# Side-chain replacements in a minibinder against a PaaI family thioesterase

The target is a PaaI family thioesterase from Pseudomonadota.

Target sequence: MDQPSVREAEWLAQGYVLWKGSGRFVPAIARVFQRTEDSLRHFRIELRDEHSNGAGRVHGGFISTLADIWLAGALADRLPADARFVTASLQVDFLEALWPGDWIESSIDWCRPGKRLCQVAGRMRSAERDVVAMRAVFSILSPARQGVARDGVRKG

Starting binder sequence: GKKSYIELEFNDGGSEGYAIPASNVELAVKAIKAYIKQLKKNRTKEIVKSVVEQMIQQVKENYNSKELLDLLEKYLKELQ

Predicted starting complex, target first:
Amino acid sequence: MDQPSVREAEWLAQGYVLWKGSGRFVPAIARVFQRTEDSLRHFRIELRDEHSNGAGRVHGGFISTLADIWLAGALADRLPADARFVTASLQVDFLEALWPGDWIESSIDWCRPGKRLCQVAGRMRSAERDVVAMRAVFSILSPARQGVARDGVRKG
Amino acid sequence: GKKSYIELEFNDGGSEGYAIPASNVELAVKAIKAYIKQLKKNRTKEIVKSVVEQMIQQVKENYNSKELLDLLEKYLKELQ
């Protein structure tokens, strides 16, 4: 793991921590920082050269990945810890170009959990400017059945 | 090997990482204080104690810093 940049060091001093997420994909492609305040997670990332597309600006697909995981994080905070859900739809509007060296943070506008479908909407901001508008629908997975262990099979 | 960051484990399959610059004790002290303050607001005492214990272990194994150990042991005593 590389040393923190000047900006990342400032975030650490403000109580942000490196967020590894669940699974292998996010840590493989991003150094996302998070802080919890009033039960809401706030995410930050400094955009780096390896996130660039062929024209030198940050790849929209990378930004869309961040949108998916940041909206999912907001939903996860409002659901039971064992809840499982998947992205059913994701919409990302790219309001301004982003470049290596820029930084962005999450801002969740609202979260509406439901029994089967959950909706989350928010923005990404850079230096007080809205740079992305984002929203998702998540589908709640049925819990695996517990206690069907006649042969020791565990349901997830 | 010497790590750039302290890593913490809270949940199955994923963990919240905590980054401490290996060569900057002043930043590490500030970051630990800010993080533990946030952690106390958002987590149970048992989780906070577990985090402090993990930090102590990693500092002993990877950094061997008296300043960091003194800070973390003070927090541990306060959490007893």

All structures and outcomes below are computed rather than measured, and every statement about binding rests on a predicted score for the interface.

## The first helix, second strand and preceding loop

The first design makes the replacement L27I in the binder's first helix, where leucine rests against target A9. It ranks far better than the starting sequence and becomes the parent sequence. Isoleucine keeps the A9 contact, and binder G17 gains a backbone hydrogen bond with target G21. The change in shape may let the binder's second strand pair more fully with the target, although the contact at position 27 does not itself explain the gain.

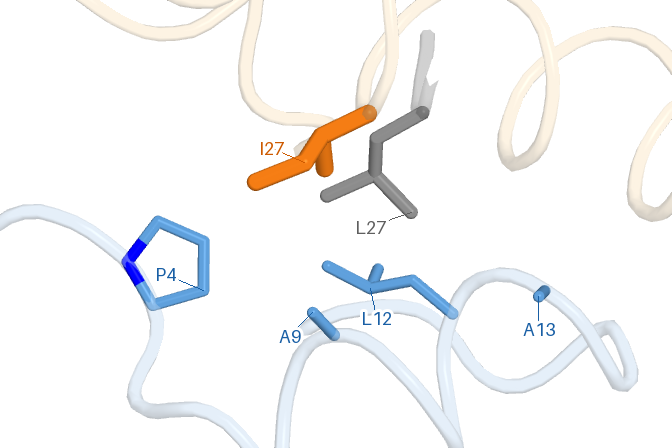
Close-up of L27I with target P4, A9, L12 and A13, showing the old side chain in gray, the new one in orange and target residues in blue. Each close-up shows one of several predicted models, with close polar atoms joined by dashes; a bond that most other predictions lack is treated as absent in the text.

Y18L replaces a tyrosine in the second strand that lies across target V17 and W19. This design is far inferior by the score and is not kept. No reliable pose is predicted, so the leucine's contacts cannot be described. The loss of the ring, of its polar tip or of both could be responsible.

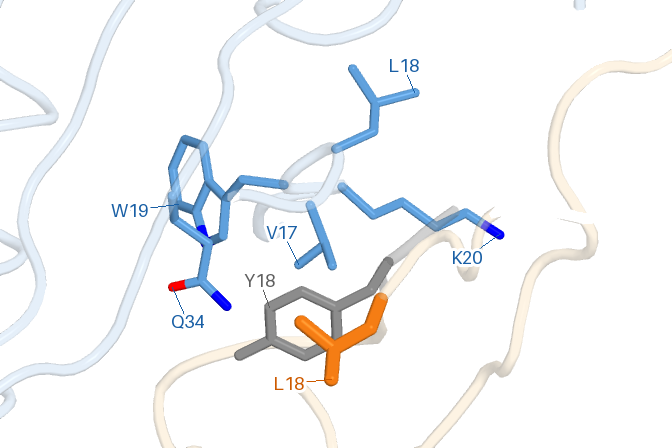
Close-up of Y18L with target V17, L18, W19, K20 and Q34.

Y18E exchanges the same tyrosine, on target V17 and W19, for an acidic residue. The rank is about unchanged, and the parent sequence stays. Glutamate touches V17 and hydrogen-bonds to target Q34. The pose shifts: binder Y5 trades target L18 and R31 for Q3, binder S23 loses its bond to Q3, and binder A19 and A34 meet target K20 and A13, respectively. A ring is therefore not essential, and the polar end that tyrosine and glutamate share may be what leucine lacks.

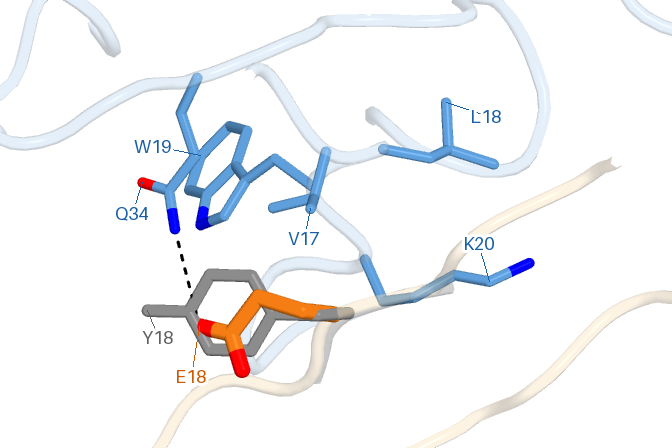
Close-up of Y18E with target V17, L18, W19, K20 and Q34.

G13V adds a side chain to a binder loop where glycine only grazes target A81. The replacement is expected to hurt and is dropped. Valine makes marginal contact with target A81 and R154, while binder Y5 loses its hydrogen bond to target R31. Glycine permits backbone angles that are difficult for valine, so the loop may be strained with little packing in return.

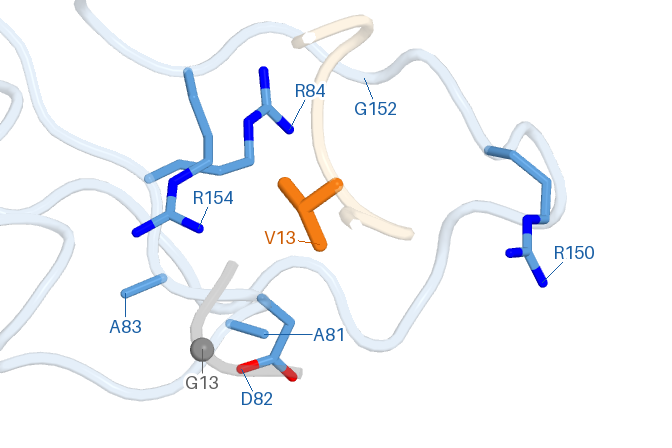
Close-up of G13V with target A81, D82, A83, R84, R150, G152 and R154, with the old binder superimposed on the new pose.

P21L alters the second strand at a proline that contacts target P4 and L12. The design is superior by the score, and the parent sequence now carries L27I+P21L. Leucine sits among target M1, P4 and L18 in a shifted pose. Binder E9 gains a salt bridge with target K20, and binder Y18 reaches target Q34. Binder Y5 again trades target L18 and R31 for Q3, and binder S23 loses its Q3 bond. A flexible, medium-sized side chain probably suits this nonpolar patch better than proline's short, rigid ring.

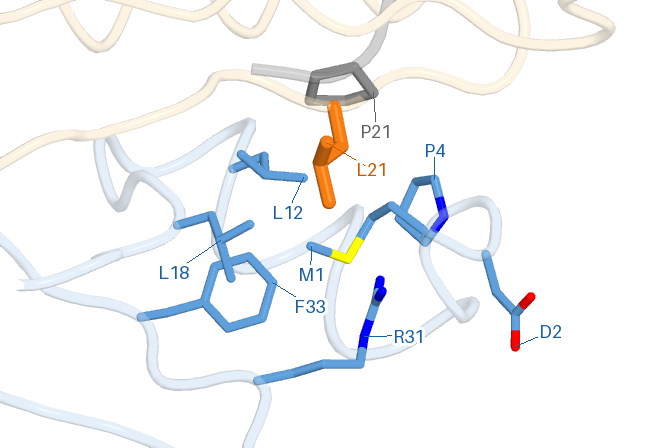
Close-up of P21L with target M1, D2, P4, L12, L18, R31 and F33.

## Along the first helix and its adjoining loop

Q38R introduces a positive charge in the first helix, where glutamine leans on target R35. It ranks level with the parent sequence, which is retained. Arginine contacts target G15 and R35, hydrogen-bonds to the T36 backbone and forms a salt bridge with E37. It also lies close to the positive charge of R35, so attraction and repulsion may cancel.

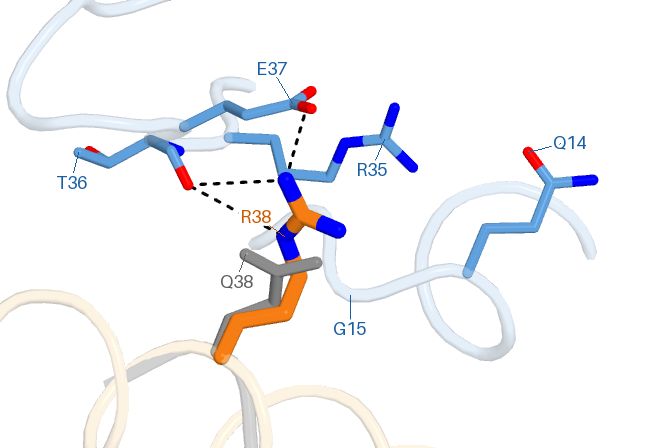
Close-up of Q38R with target Q14, G15, R35, T36 and E37.

A34G removes a methyl group from the same helix, one that lightly brushes target L12, A13, Q14 and G15. The result ranks worse, so alanine stays. Glycine remains in faint contact with only A13 and G15. Even light packing may count here, and glycine also tends to destabilize helices.

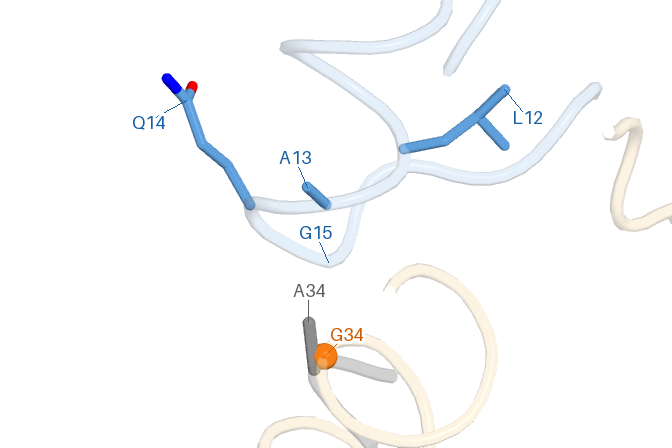
Close-up of A34G with target L12, A13, Q14 and G15.

In the loop after the helix, R43L replaces an arginine with no consistent target contact. The score hardly moves, and the replacement is not adopted. Leucine settles against target R154, but this residue is near the end of the target chain and may be too mobile to offer a useful hold.

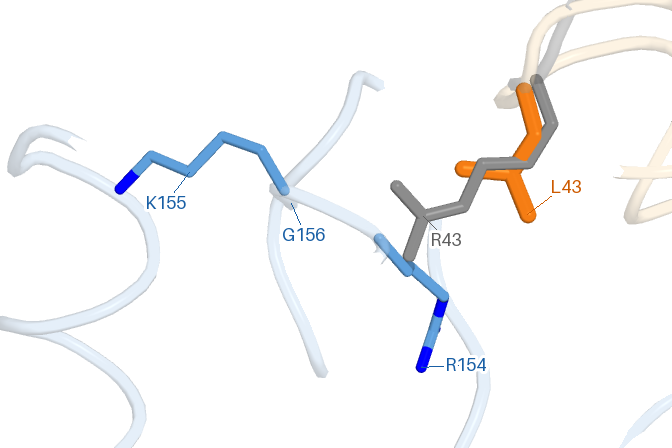
Close-up of R43L with target R154, K155 and G156.

I27Q returns to position 27, where isoleucine has no lasting target contact now that P21L is present. This replacement is expected to help and is carried forward, giving a parent sequence with P21L+L27Q relative to the start. Glutamine only skims target P4 and A9, but binder S23 regains its hydrogen bond to target Q3. A polar side chain may suit what is now the rim of the interface. As with L27I, the benefit seems to be indirect.

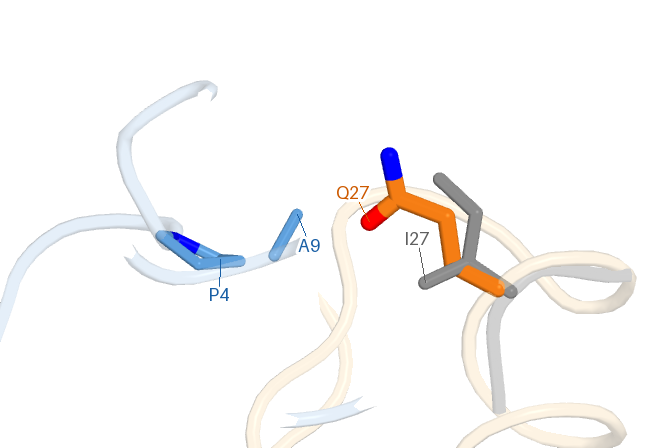
Close-up of I27Q with target P4 and A9.

Q38L replaces a glutamine that, in this parent sequence, contacts target R35 and T36 and hydrogen-bonds to the T36 backbone. The two sequences rank about equally, and glutamine is kept. Leucine cannot make that bond and instead lies against target G15 and R35. The nonpolar contact may compensate, or the bond may contribute little.

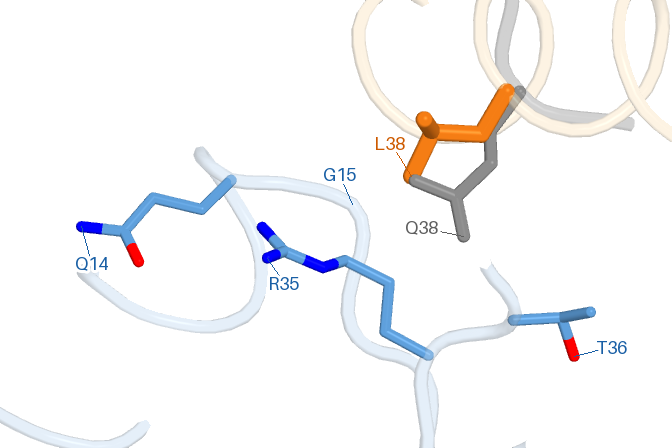
Close-up of Q38L with target Q14, G15, R35 and T36.

A31F enlarges a helix residue that touches target L12. It is expected neither to help nor to hurt, and is set aside. The ring spreads over target A9, L12 and A13, while binder Q38 loses its bond to the target T36 backbone. The target helix appears to have room for the ring, but the wider contact brings no net gain.

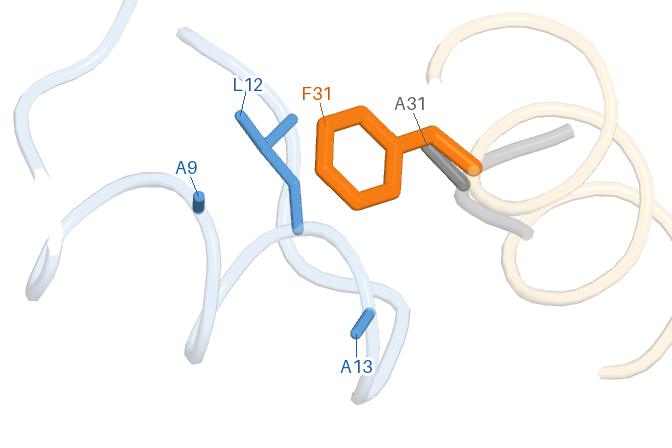
Close-up of A31F with target A9, L12 and A13.

## Around the target's N-terminus and T36

L21M changes the strand leucine that now contacts target M1, P4, L18 and F33. The design scores much like the parent sequence and does not replace it. Methionine keeps P4, L18 and F33 but not M1, and binder Y18 loses contact with target Q34. Being nonpolar and similar in size, methionine probably fills the patch about as well as leucine.

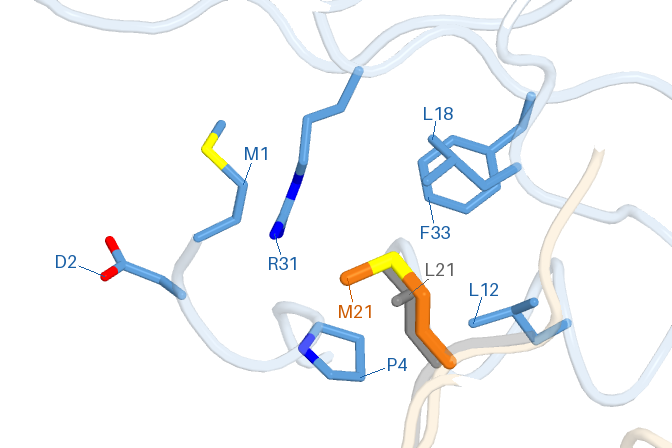
Close-up of L21M with target M1, D2, P4, L12, L18, R31 and F33.

Y5H replaces a loop tyrosine that lies along target M1, D2 and Q3 and hydrogen-bonds to the M1 backbone. The rank holds steady, and tyrosine remains. Histidine preserves the bond and the packing with D2 and Q3, while binder I20 gains contact with target V17. Either polar ring seems able to serve here.

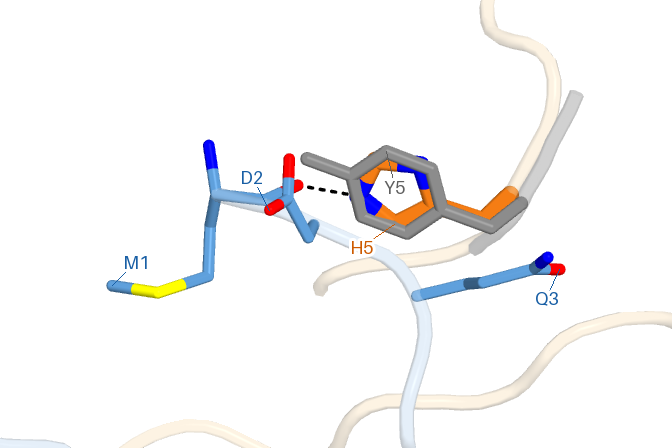
Close-up of Y5H with target M1, D2 and Q3.

Q38N shortens the glutamine that rests on target R35 and T36 and bonds to the T36 backbone. It is neither superior nor inferior by the score and is not taken up. Asparagine keeps the hydrogen bond but loses the packing, the converse of Q38L. Neither interaction appears indispensable.

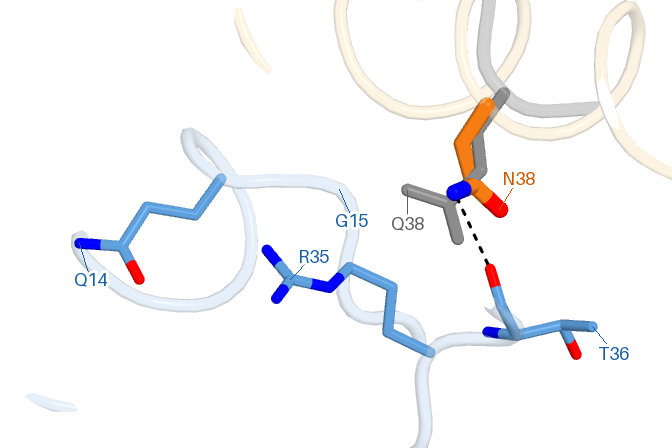
Close-up of Q38N with target Q14, G15, R35 and T36.

Q38I puts a branched, nonpolar residue in place of that glutamine, beside target R35 and T36. The outcome is a near tie, leaving the parent sequence as it is. Isoleucine contacts target G15, R35 and T36 without the hydrogen bond. Since charged, polar and nonpolar residues all fare alike, position 38 probably has little influence on predicted binding.

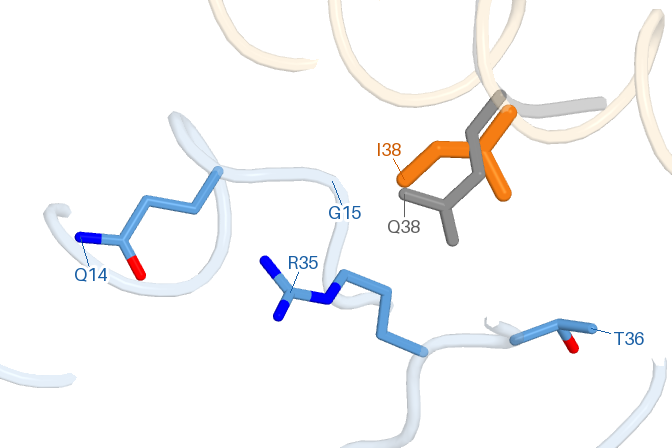
Close-up of Q38I with target Q14, G15, R35 and T36.

L21W places a large ring system where leucine meets target M1, P4, L18 and F33. By the score the design is inferior, and leucine is retained. Tryptophan touches target D2, Q3, P4, E8, L12, L18, R31 and F33 and hydrogen-bonds to the D2 backbone, but binder S23 loses its bond to Q3. A patch that suits leucine and methionine may be crowded by tryptophan, which extends into polar and charged surroundings. More contact does not necessarily mean stronger predicted binding.

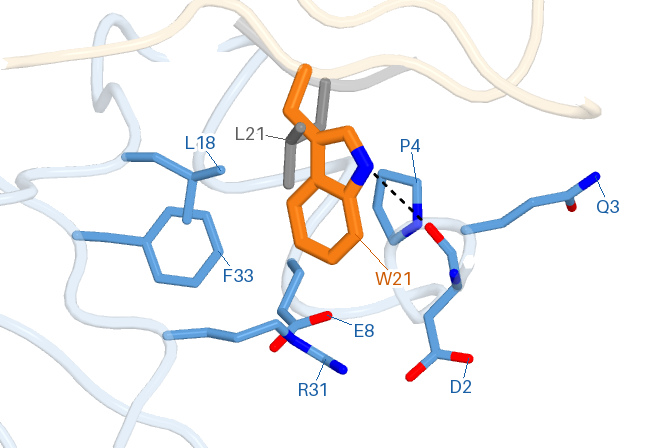
Close-up of L21W with target D2, Q3, P4, E8, L18, R31 and F33.

## The strand pairing and the surface around target V17

A19W enlarges a second-strand alanine that touches target L18 and shares a backbone hydrogen bond with it. The ranking shows no real difference, so alanine stays. Tryptophan keeps both interactions and also reaches target M1, K20 and P27. Binder I20 gains contact with target V17, but binder E7 loses its salt bridge with target K20, which may offset the added packing.

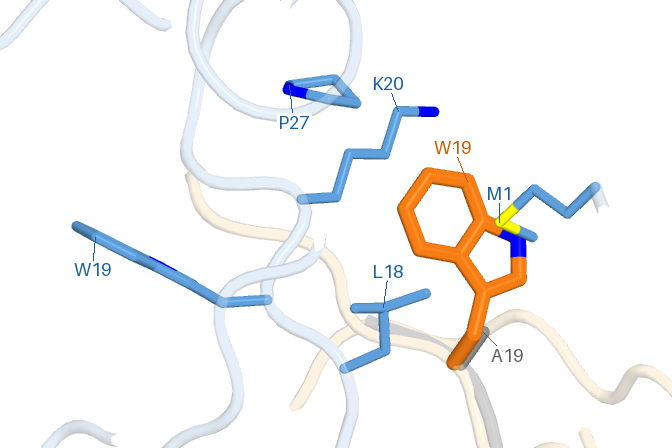
Close-up of A19W with target M1, L18, W19, K20 and P27.

G17D adds an acidic side chain to the strand glycine whose backbone hydrogen-bonds with target K20 and G21. The design ranks alongside the parent sequence and is not carried forward. Aspartate maintains the backbone bonds and forms no salt bridge with K20. This position seems to contribute through its main chain.

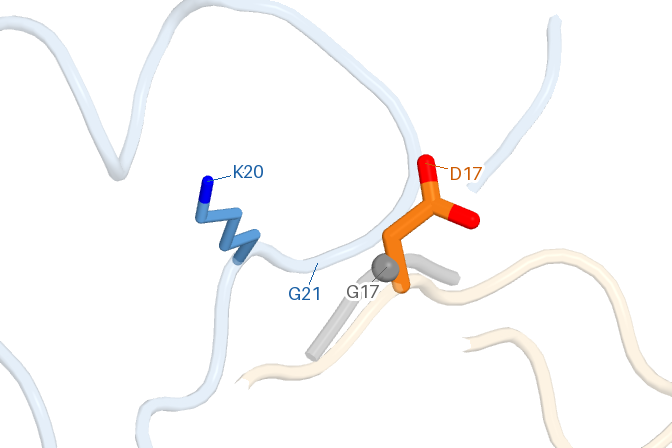
Close-up of G17D with target K20 and G21.

Y35F removes the hydroxyl from a helix tyrosine that covers target V17. Little effect is expected, and the parent sequence is unchanged. Phenylalanine still covers V17, although binder Q38 loses its bond to the target T36 backbone. The ring, which suits valine's nonpolar surface, evidently makes this contact without the hydroxyl.

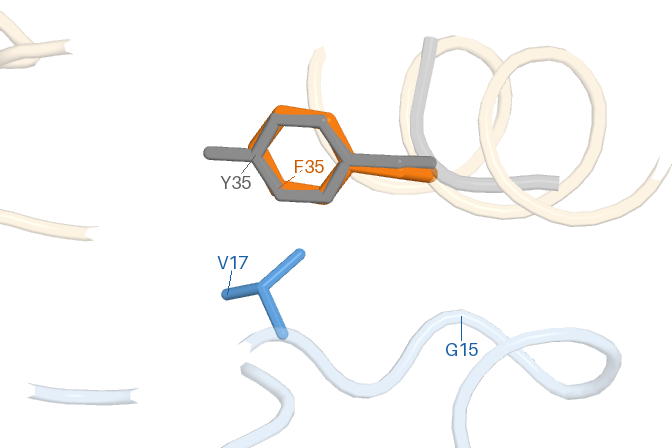
Close-up of Y35F with target G15 and V17.

## The resulting interface

The best design overall is P21L+L27Q, with position 27 reached by way of isoleucine. It ranks far better than the starting sequence, and its interface is predicted with confidence.

Final binder sequence: GKKSYIELEFNDGGSEGYAILASNVEQAVKAIKAYIKQLKKNRTKEIVKSVVEQMIQQVKENYNSKELLDLLEKYLKELQ

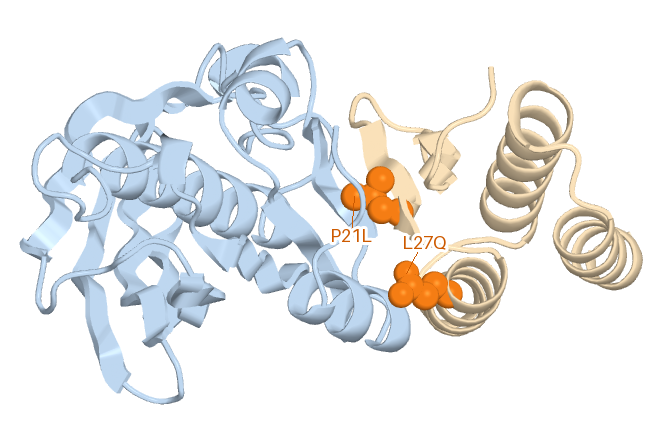
The whole final complex, with the target in pale blue, the binder in pale orange and side chains that differ from the start as orange spheres.

The predictions favor a binder strand that pairs with the target backbone at L18, K20 and G21, through binder positions 17 and 19. These positions tolerate aspartate and tryptophan, respectively, with the pairing intact. Between them, position 18 lies on target V17 and appears to need a polar end, as in tyrosine or glutamate. Position 21 does best with leucine or methionine against target P4, L18 and F33. Acidic residues flank the strand, with binder E7 and E9 meeting target K20 and binder E16 meeting target R41, although none of these was replaced.

Along the helix, the predictions favor alanine over glycine at position 34, and glutamine over isoleucine at position 27 when L21 is present. Either aromatic ring tried at 35 covers target V17, and either alanine or phenylalanine at 31 meets target L12. Position 38 accepts varied chemistry near target T36, which binder N42 also contacts. At the target's N-terminus, tyrosine or histidine serves at binder position 5, and binder S23 bonds to target Q3.

The replacements to avoid, according to the predictions, are leucine at 18 above all, along with valine at 13, tryptophan at 21 and glycine at 34. Added bulk at 19 or 31 enlarges the contact area without improving predicted binding.